# Mutating a nanobody against an AsnC family regulator

The target is an AsnC family transcriptional regulator from Rhodobacterales, possibly a single domain of it: MRCVFVNIRCKPGTSYKVAEDIALREFHSELYSTSGPFDLLLKLYISDKDDVGKFINENLLQIPNIERTETTLTFKAF

The starting nanobody, numbered sequentially along its chain, is: QVKLQESGGGLVQPGESLTLSCAVSVRLSDFLIAGWYRQAPGKQREMVASIALSGKTRYLDSVKGRFTVSRDNTKNTVKLQMNSLKPEDTAIYYCNAARFDDALLAHYWGQGTQVTVSS

A model of the two together, with the target as the first chain:
């Protein structure tokens, strides 16, 4: 399993709707409401067998009202 | 303190129906998502049905058309109507609900109720 973090910028006024859609799909490990240039921070685990970019495109980017994302791959937890 | 308490489980014959109910000890309208998971012996827990505060729903493919999730925010209850039950639906069913506690979308779980469909 690989831990991946995704910062999500939502269309203004839609962050709770995006959060609902993420929660309904249940692929998140943790979901945070954040301040600054992004509205949500998503923590998820992806199988080592799976393509991270494909997973994000097929699951996250299909959700309406997402304007942009920034994905951070991790190597090791301390 | 948030408590989720399931009821309505039991032993039934194939093709019969059950209604599961989940009582939530606090305002259910504070919860972005509520729903039901199940776990059969030797298997991983899986989402069965979820319902958002907006009313949007999602179902496990194998239960679509047979199960219906609902939430009543005035009675603080989440229900699962289970029709046309099959032996493969045998599992412990858990109520789940999530709300933002400050920044984090926090999940709360019930203790589970057994559903057994005879083979």
């Amino acid at each position: 399993m690989r831990c991946v973090f995704v910062n999500i910028r939502c269309k203004p006024g839609t962050s709770y709707k995006v959060a609902e859609d993420i929660a309904l799909r249940e692929f998140h490990s943790e979901l945070y409401s954040t301040s600054g240039p992004f509205d949500l921070l998503l923590k998820l685990y992806i199988s080592d067998k799976d393509d991270v970019g494909k997973f994000i495109n097929e699951n996250l980017l299909q959700i309406p009202n997402i304007e942009r994302t920034e994905t951070t791959l991790t190597f090791k937890a301390f | 303190q948030v408590k989720l308490q399931e009821s309505g489980g039991g032993l039934v014959q194939p093709g019969e129906s059950l209604t599961l109910s989940c009582a939530v000890s606090v305002r259910l309208s504070d919860f972005l998502i509520a729903g039901w998971y199940r776990q059969a012996p030797g298997k991983q827990r899986e989402m069965v049905a979820s319902i958002a505060l907006s009313g949007k729903t999602r179902y496990l493919d194998s239960v679509k058309g047979r199960f219906t999730v609902s939430r009543d925010n005035t009675k603080n209850t989440v229900k699962l109507q289970m029709n046309s039950l099959k032996p493969e639906d045998t599992a412990i069913y858990y109520c789940n609900a999530a709300r933002f506690d400050d920044a984090l979308l926090a999940h709360y779980w019930g203790q589970g109720t057994q559903v057994t469909v005879s083979s």

Every structure and binding outcome here comes from prediction, and none from experiment.

1. What happens on changing the binder's alanine 98 to arginine, at a CDR3 position with no stable target contact? The mutation is predicted to be neutral, so the starting sequence remains the working design. Arg98 forms a salt bridge with the target's Glu26, but the cost of desolvating the charges may cancel the gain.

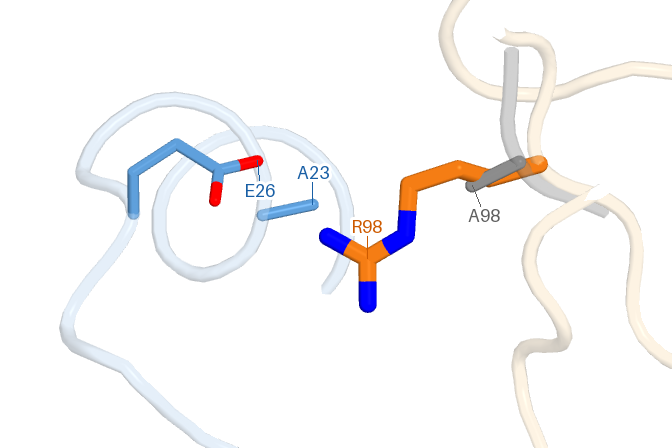
Alanine 98 to arginine near the target's Ala23 and Glu26, with the old side chain gray, the new one orange and target residues blue. Dashes in these pictures mark polar contacts in a single prediction; the description keeps to bonds found in a majority of the models.

2. How does the binder respond to leucine 32 to isoleucine, leucine 53 to tyrosine and phenylalanine 100 to leucine? Leu32 rests against the target's helical Ala19 and Glu20, Leu53 grazes Glu20, and Phe100 lies among Tyr16, Ala19, Tyr32 and Ser33. The calculation strongly disfavors the set. No reliable complex emerges, perhaps because the reshaped side chains fit poorly between the target's helix and strand.

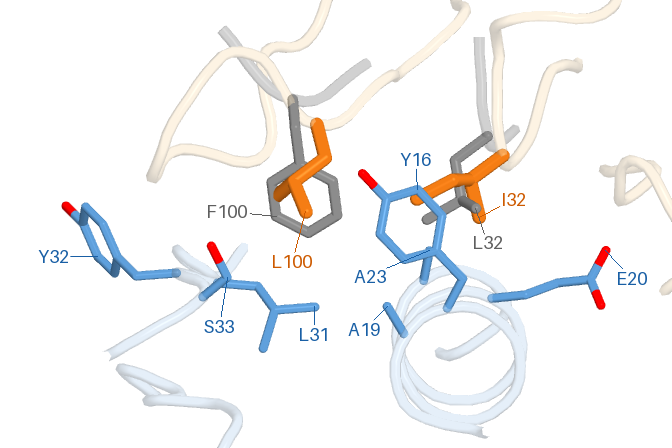
Phenylalanine 100 to leucine and leucine 32 to isoleucine, with the target's Tyr16, Ala19, Glu20 and Tyr32.

3. The binder's Leu104 lies against Glu30 and Tyr32 on a target strand, so what follows from leucine 104 to tryptophan? This is predicted to impair binding. Trp104 keeps only Tyr32, while the binder's Arg58 loses its hydrogen bond to the backbone of the target's Leu24 and sits near the like-charged Arg25. The bulky ring may shift how the whole binder sits.

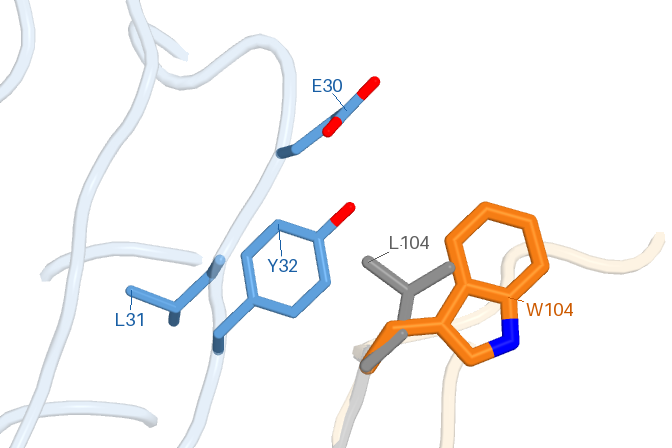
Leucine 104 to tryptophan beside the target's Glu30, Leu31 and Tyr32.

4. What about leucine 32 to phenylalanine, phenylalanine 100 to tryptophan and leucine 104 to tryptophan together? The binder's Leu32 and Phe100 meet at the target's Ala19, and Phe100 and Leu104 share its Tyr32. The combination is predicted to be highly deleterious. Its placement becomes uncertain, plausibly through crowding, and Trp104 is already disfavored alone.

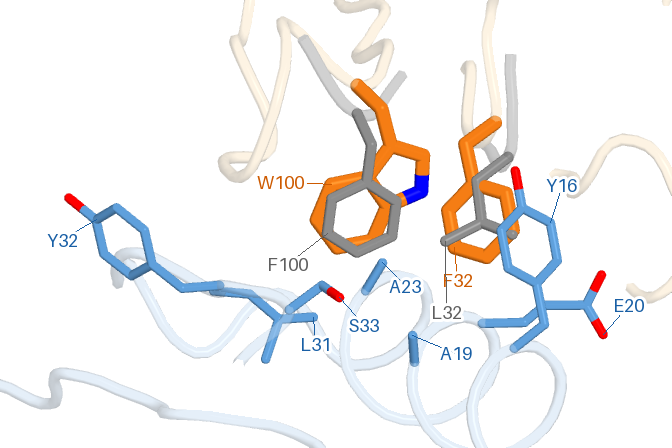
Phenylalanine 100 to tryptophan and leucine 32 to phenylalanine, with the target's Tyr16, Ala19, Glu20 and Tyr32.

5. How does the binder fare with leucine 32 to threonine, serine 50 to tyrosine and leucine 104 to glycine? The leucines cover the target's Ala19, Glu20, Glu30 and Tyr32, while Ser50 only brushes its Leu24. Predicted binding falls sharply, and no dependable arrangement is found. Lost nonpolar surface at the leucine positions could be responsible, as could the large ring at 50.

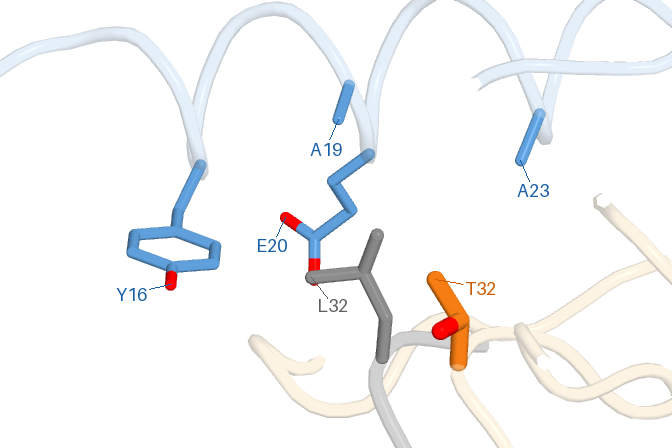
Leucine 32 to threonine near the target's Tyr16, Ala19, Glu20 and Ala23.

6. What is the effect of serine 50 to aspartate with serine 54 to asparagine in CDR2? Ser50 skims the target's Leu24, and Ser54 hydrogen-bonds to its Glu20 through both backbone and side chain. The pair is heavily disfavored by the calculation, which cannot settle on a complex. Asp50 would bring negative charge near the target's nonpolar Leu24 and acidic Glu26, and Asn54 may not reproduce serine's bonding geometry.

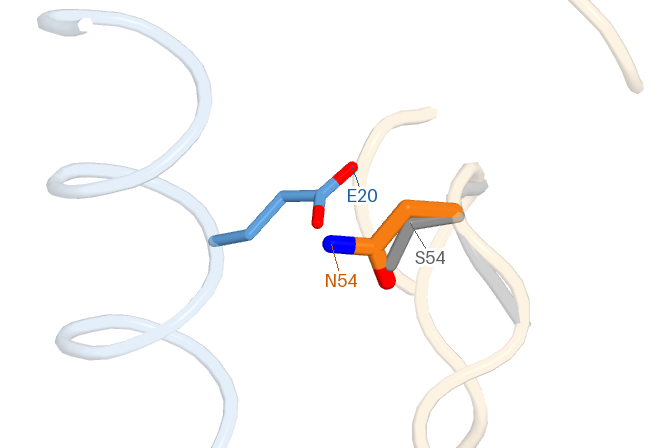
Serine 54 to asparagine beside the target's Glu20, with the variant overlaid on the earlier design's pose.

7. Where do serine 54 to aspartate, leucine 104 to lysine and leucine 105 to valine lead? The binder's Ser54 bonds to the target's Glu20, Leu104 touches Glu30 and Tyr32, and Leu105 meets Leu31 through side-chain contact and a backbone hydrogen bond. Together they are predicted to impair binding severely. The model offers no trustworthy contacts, but repulsion between Asp54 and the target's Glu20 is one candidate cause.

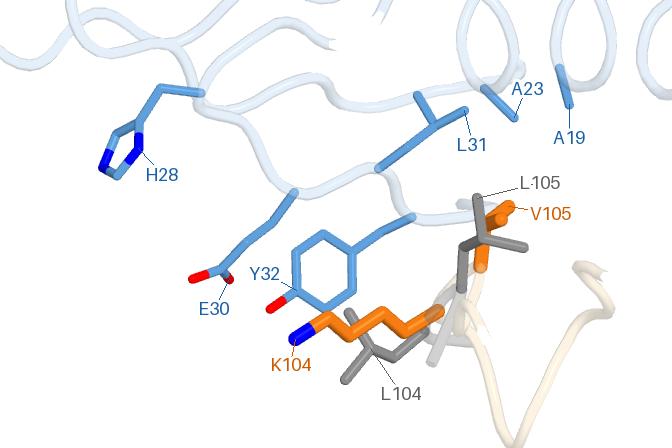
Leucine 104 to lysine and leucine 105 to valine, with the target's Glu30, Leu31 and Tyr32.

8. What do leucine 104 to arginine and leucine 105 to phenylalanine do, where CDR3 runs along the target's Glu30, Leu31 and Tyr32? They are predicted to be deleterious. Phe105 preserves the interactions with the target's Leu31 and reaches Ala23, whereas Arg104 touches Tyr32 but forms no salt bridge with Glu30. An unpaired charge or added bulk may outweigh the new contact.

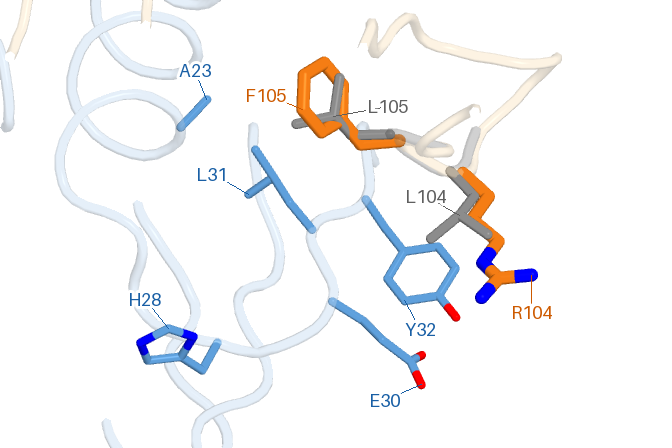
Leucine 105 to phenylalanine and leucine 104 to arginine, with the target's Ala23, Glu30, Leu31 and Tyr32.

9. What comes of isoleucine 33 to serine, alanine 52 to methionine and serine 54 to tyrosine? All face the target's helix: Ile33 at Ala23 and Leu24, Ala52 at Glu20 and Leu24, and Ser54 at Glu20. The calculation disfavors this trial by a wide margin and leaves the binder's position unresolved. Ser33 removes nonpolar cover, while Met52 and Tyr54 may need more room than the helix allows.

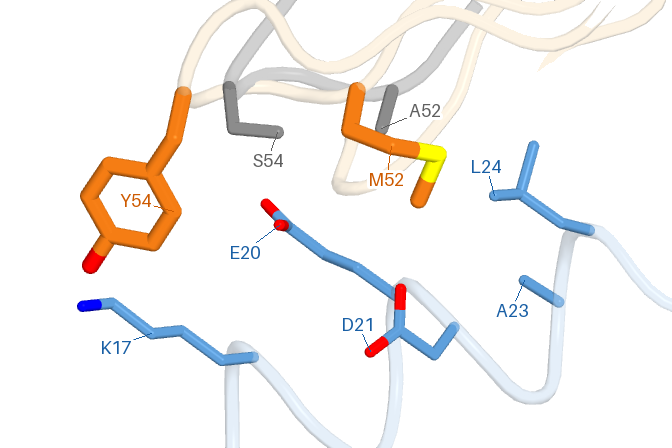
Alanine 52 to methionine and serine 54 to tyrosine, with the target's Glu20, Asp21 and Leu24.

10. How does the binder take isoleucine 51 to phenylalanine, serine 54 to glutamine and phenylalanine 100 to leucine? Ile51 has marginal contact with the target's Leu24, Ser54 bonds to Glu20, and Phe100 spans Tyr16, Ala19, Tyr32 and Ser33. The predicted effect is strongly deleterious, with no credible complex. Trials 2 and 6 also replace Phe100 or Ser54, which casts suspicion on both changes without isolating either.

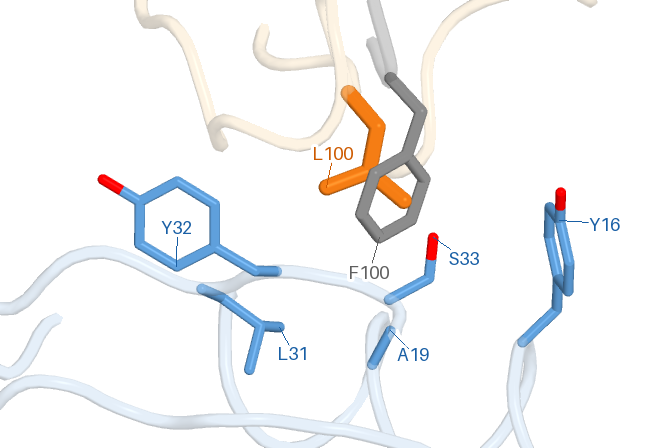
Phenylalanine 100 to leucine among the target's Tyr16, Ala19, Leu31, Tyr32 and Ser33.

11. Does leucine 104 to isoleucine matter, given that the binder's leucine touches the target's Glu30 and Tyr32? It is predicted to be neutral, and the working design stays unchanged. Ile104 retains Tyr32 and gives up Glu30. That contact therefore seems dispensable, and bulk is the likelier explanation for the penalty in trial 3.

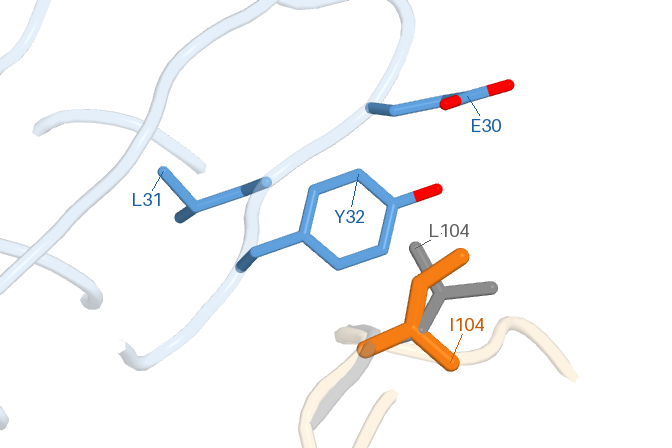
Leucine 104 to isoleucine next to the target's Glu30, Leu31 and Tyr32.

12. What results from serine 50 to leucine, where the binder's serine scarcely reaches the target's Leu24? The mutation is predicted to improve binding and enters the working design. Leu50 nestles against the target's Leu24 and the neighboring loop residue Glu26. It probably fills space that serine leaves empty, burying more nonpolar surface.

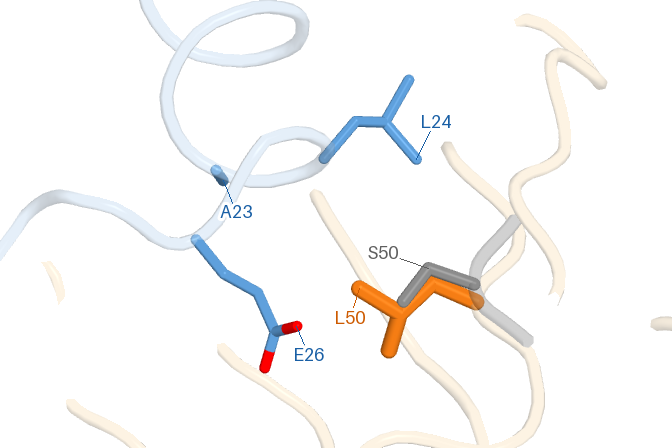
Serine 50 to leucine near the target's Ala23, Leu24 and Glu26.

13. What follows from isoleucine 33 to valine, arginine 58 to tyrosine and alanine 103 to threonine? The binder's Ile33 covers the target's Ala23 and Leu24, and Ala103 pairs backbones with Ser33. Arg58 touches the target's Leu24, bonds to its backbone and now forms a salt bridge with Glu26. The set is strongly disfavored by the calculation. Val33 and Thr103 keep their partners, and the binder's Leu32 gains the target's Tyr16, but Tyr58 loses the polar links and Leu50 leaves Glu26. Those losses probably contribute.

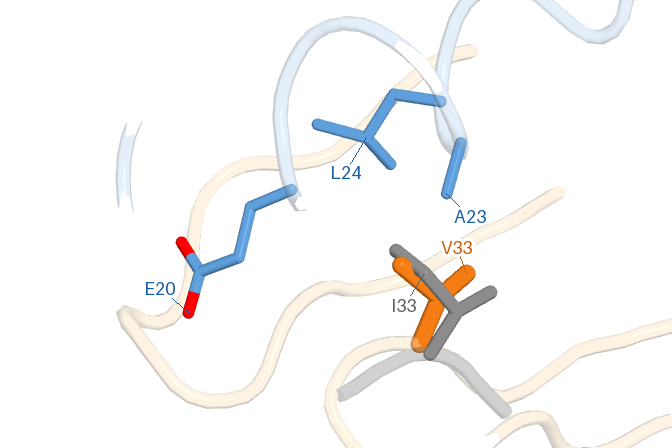
Isoleucine 33 to valine beside the target's Glu20, Ala23 and Leu24.

14. How do isoleucine 33 to tyrosine, leucine 50 to isoleucine and leucine 105 to phenylalanine turn out? The binder's Ile33 and Leu50 share the target's Leu24, also touching Ala23 and Glu26 respectively, and Leu105 lies along Leu31. A large loss of binding is predicted, and no convincing complex forms. Since Phe105 reaches the target's Ala23 in trial 8, it and Tyr33 might compete for space.

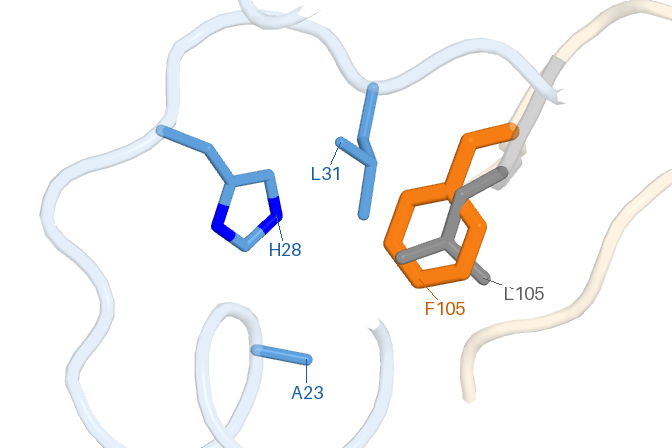
Leucine 105 to phenylalanine near the target's Ala23, His28 and Leu31, with the variant overlaid on the earlier design's pose.

15. What is the result of leucine 53 to aspartate with alanine 106 to threonine? The binder's Leu53 now makes a backbone hydrogen bond to the target's Glu20, and Ala106 has no lasting contact. The pair is predicted to be beneficial, and both join the working design. Asp53 keeps the bond despite lying near Glu20's like charge, and Thr106 stays off the target. The binder's Leu32 takes over the target's Tyr16 from Phe100, Arg58 bonds to the backbone of Arg25, and Leu104 leaves Glu30. These shifts do not clearly explain the gain.

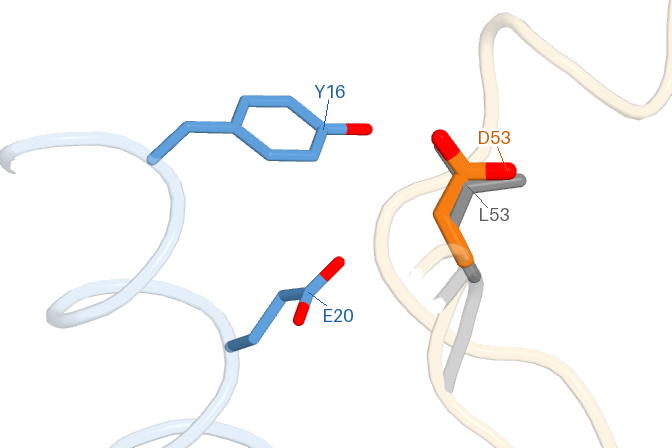
Leucine 53 to aspartate with the target's Tyr16 and Glu20.

16. What about leucine 32 to methionine, isoleucine 33 to phenylalanine and alanine 103 to serine? The binder's Leu32 covers the target's Tyr16, Ala19 and Glu20, Ile33 covers Ala23 and Leu24, and Ala103 bonds to the backbone of Ser33. They are predicted to impair binding greatly. Met32 and Ser103 keep those contacts and Asp53 no longer crowds the charge of the target's Glu20, but Phe33 loses Leu24. The ring may fit the helix poorly, though the contacts change little for so large a drop.

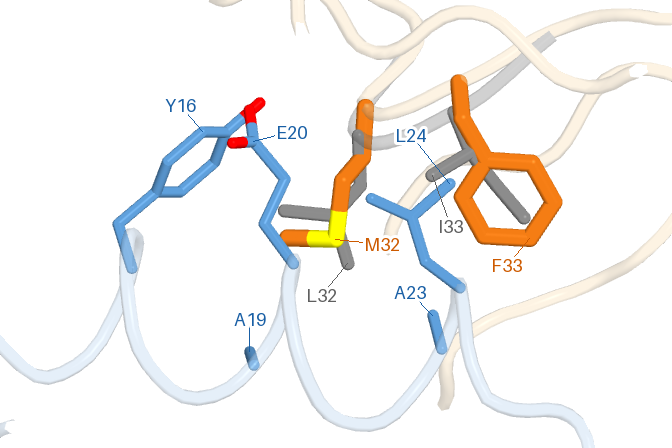
Leucine 32 to methionine and isoleucine 33 to phenylalanine, with the target's Tyr16, Ala19, Glu20, Ala23 and Leu24.

17. How does the binder fare with leucine 50 to valine and alanine 103 to isoleucine? Leu50 touches the target's Leu24 and Glu26, and Ala103 pairs with its Ser33 backbone. The mutations are predicted to be very deleterious. Val50 hardly reaches Leu24, apparently reopening the space filled in trial 12. Ile103 keeps its hydrogen bond and adds contact with the target's Tyr32, but its branched side chain may strain the loop.

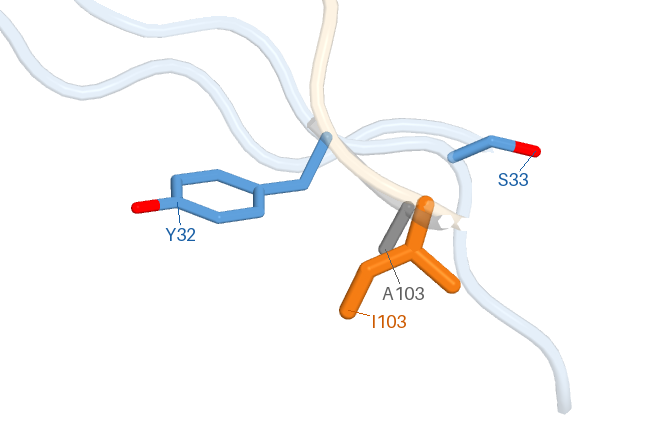
Alanine 103 to isoleucine beside the target's Tyr32 and Ser33.

18. What happens with alanine 34 to glycine, alanine 98 to glutamine and alanine 103 to glycine? Of these binder residues, only Ala103 consistently engages the target, through the backbone of Ser33. The calculation favors the set, and all three are carried into the working design. Gly34 stays clear of the target, Gln98 grazes its Ala23, and Gly103 preserves the hydrogen bond. Glycine may let the backbone settle more comfortably, but the contacts single out no cause.

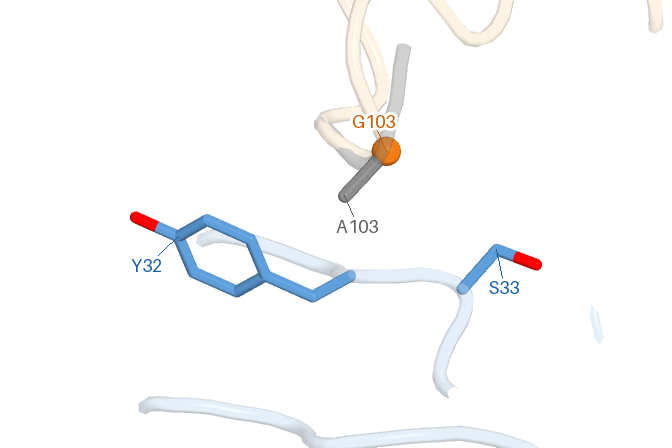
Alanine 103 to glycine beside the target's Tyr32 and Ser33.

The best design overall carries Gly34, Leu50, Asp53, Gln98, Gly103 and Thr106, has a confidently modelled interface and is predicted to bind far better than the start: QVKLQESGGGLVQPGESLTLSCAVSVRLSDFLIGGWYRQAPGKQREMVALIADSGKTRYLDSVKGRFTVSRDNTKNTVKLQMNSLKPEDTAIYYCNAQRFDDGLLTHYWGQGTQVTVSS

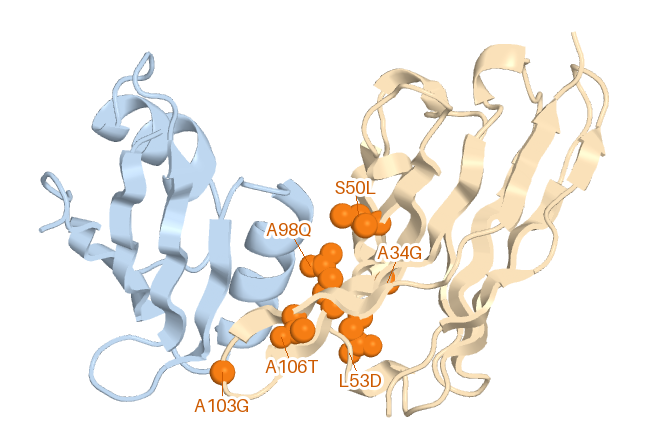
The final complex, with the target pale blue, the binder pale orange and side chains that differ from the start as orange spheres.

Against this target, the predictions favor aliphatic cover for the helix. The binder's Leu32 lies on the target's Tyr16, Ala19 and Glu20, Ile33 on Ala23 and Leu24, and Leu50 on Leu24 and Glu26. Only Leu50 shows a predicted benefit in isolation. Polar partners surround this patch: the binder's small Ser54 bonds to the target's Glu20, Lys56 pairs with Asp21, Arg58 holds the backbone of Leu24 and Arg25, and framework Tyr37 bonds to Glu26, with Met47 alongside.

At the target's strand, the favored designs keep the binder's aromatic Phe100 between Ala19 and Tyr32, and backbone hydrogen bonds from binder positions 103 and 105 to Ser33 and Leu31. Glycine or alanine suits 103, leucine or isoleucine suits 104, and leucine persists at 105.

The predictions argue against tryptophan at binder position 104. More tentatively, because the evidence comes from combined mutations, they discourage replacing Leu32, Ile33, Ser54, Arg58 or Phe100, shortening Leu50, enlarging residue 103 or charging residue 104. An added salt bridge, like that of Arg98, need not improve predicted binding.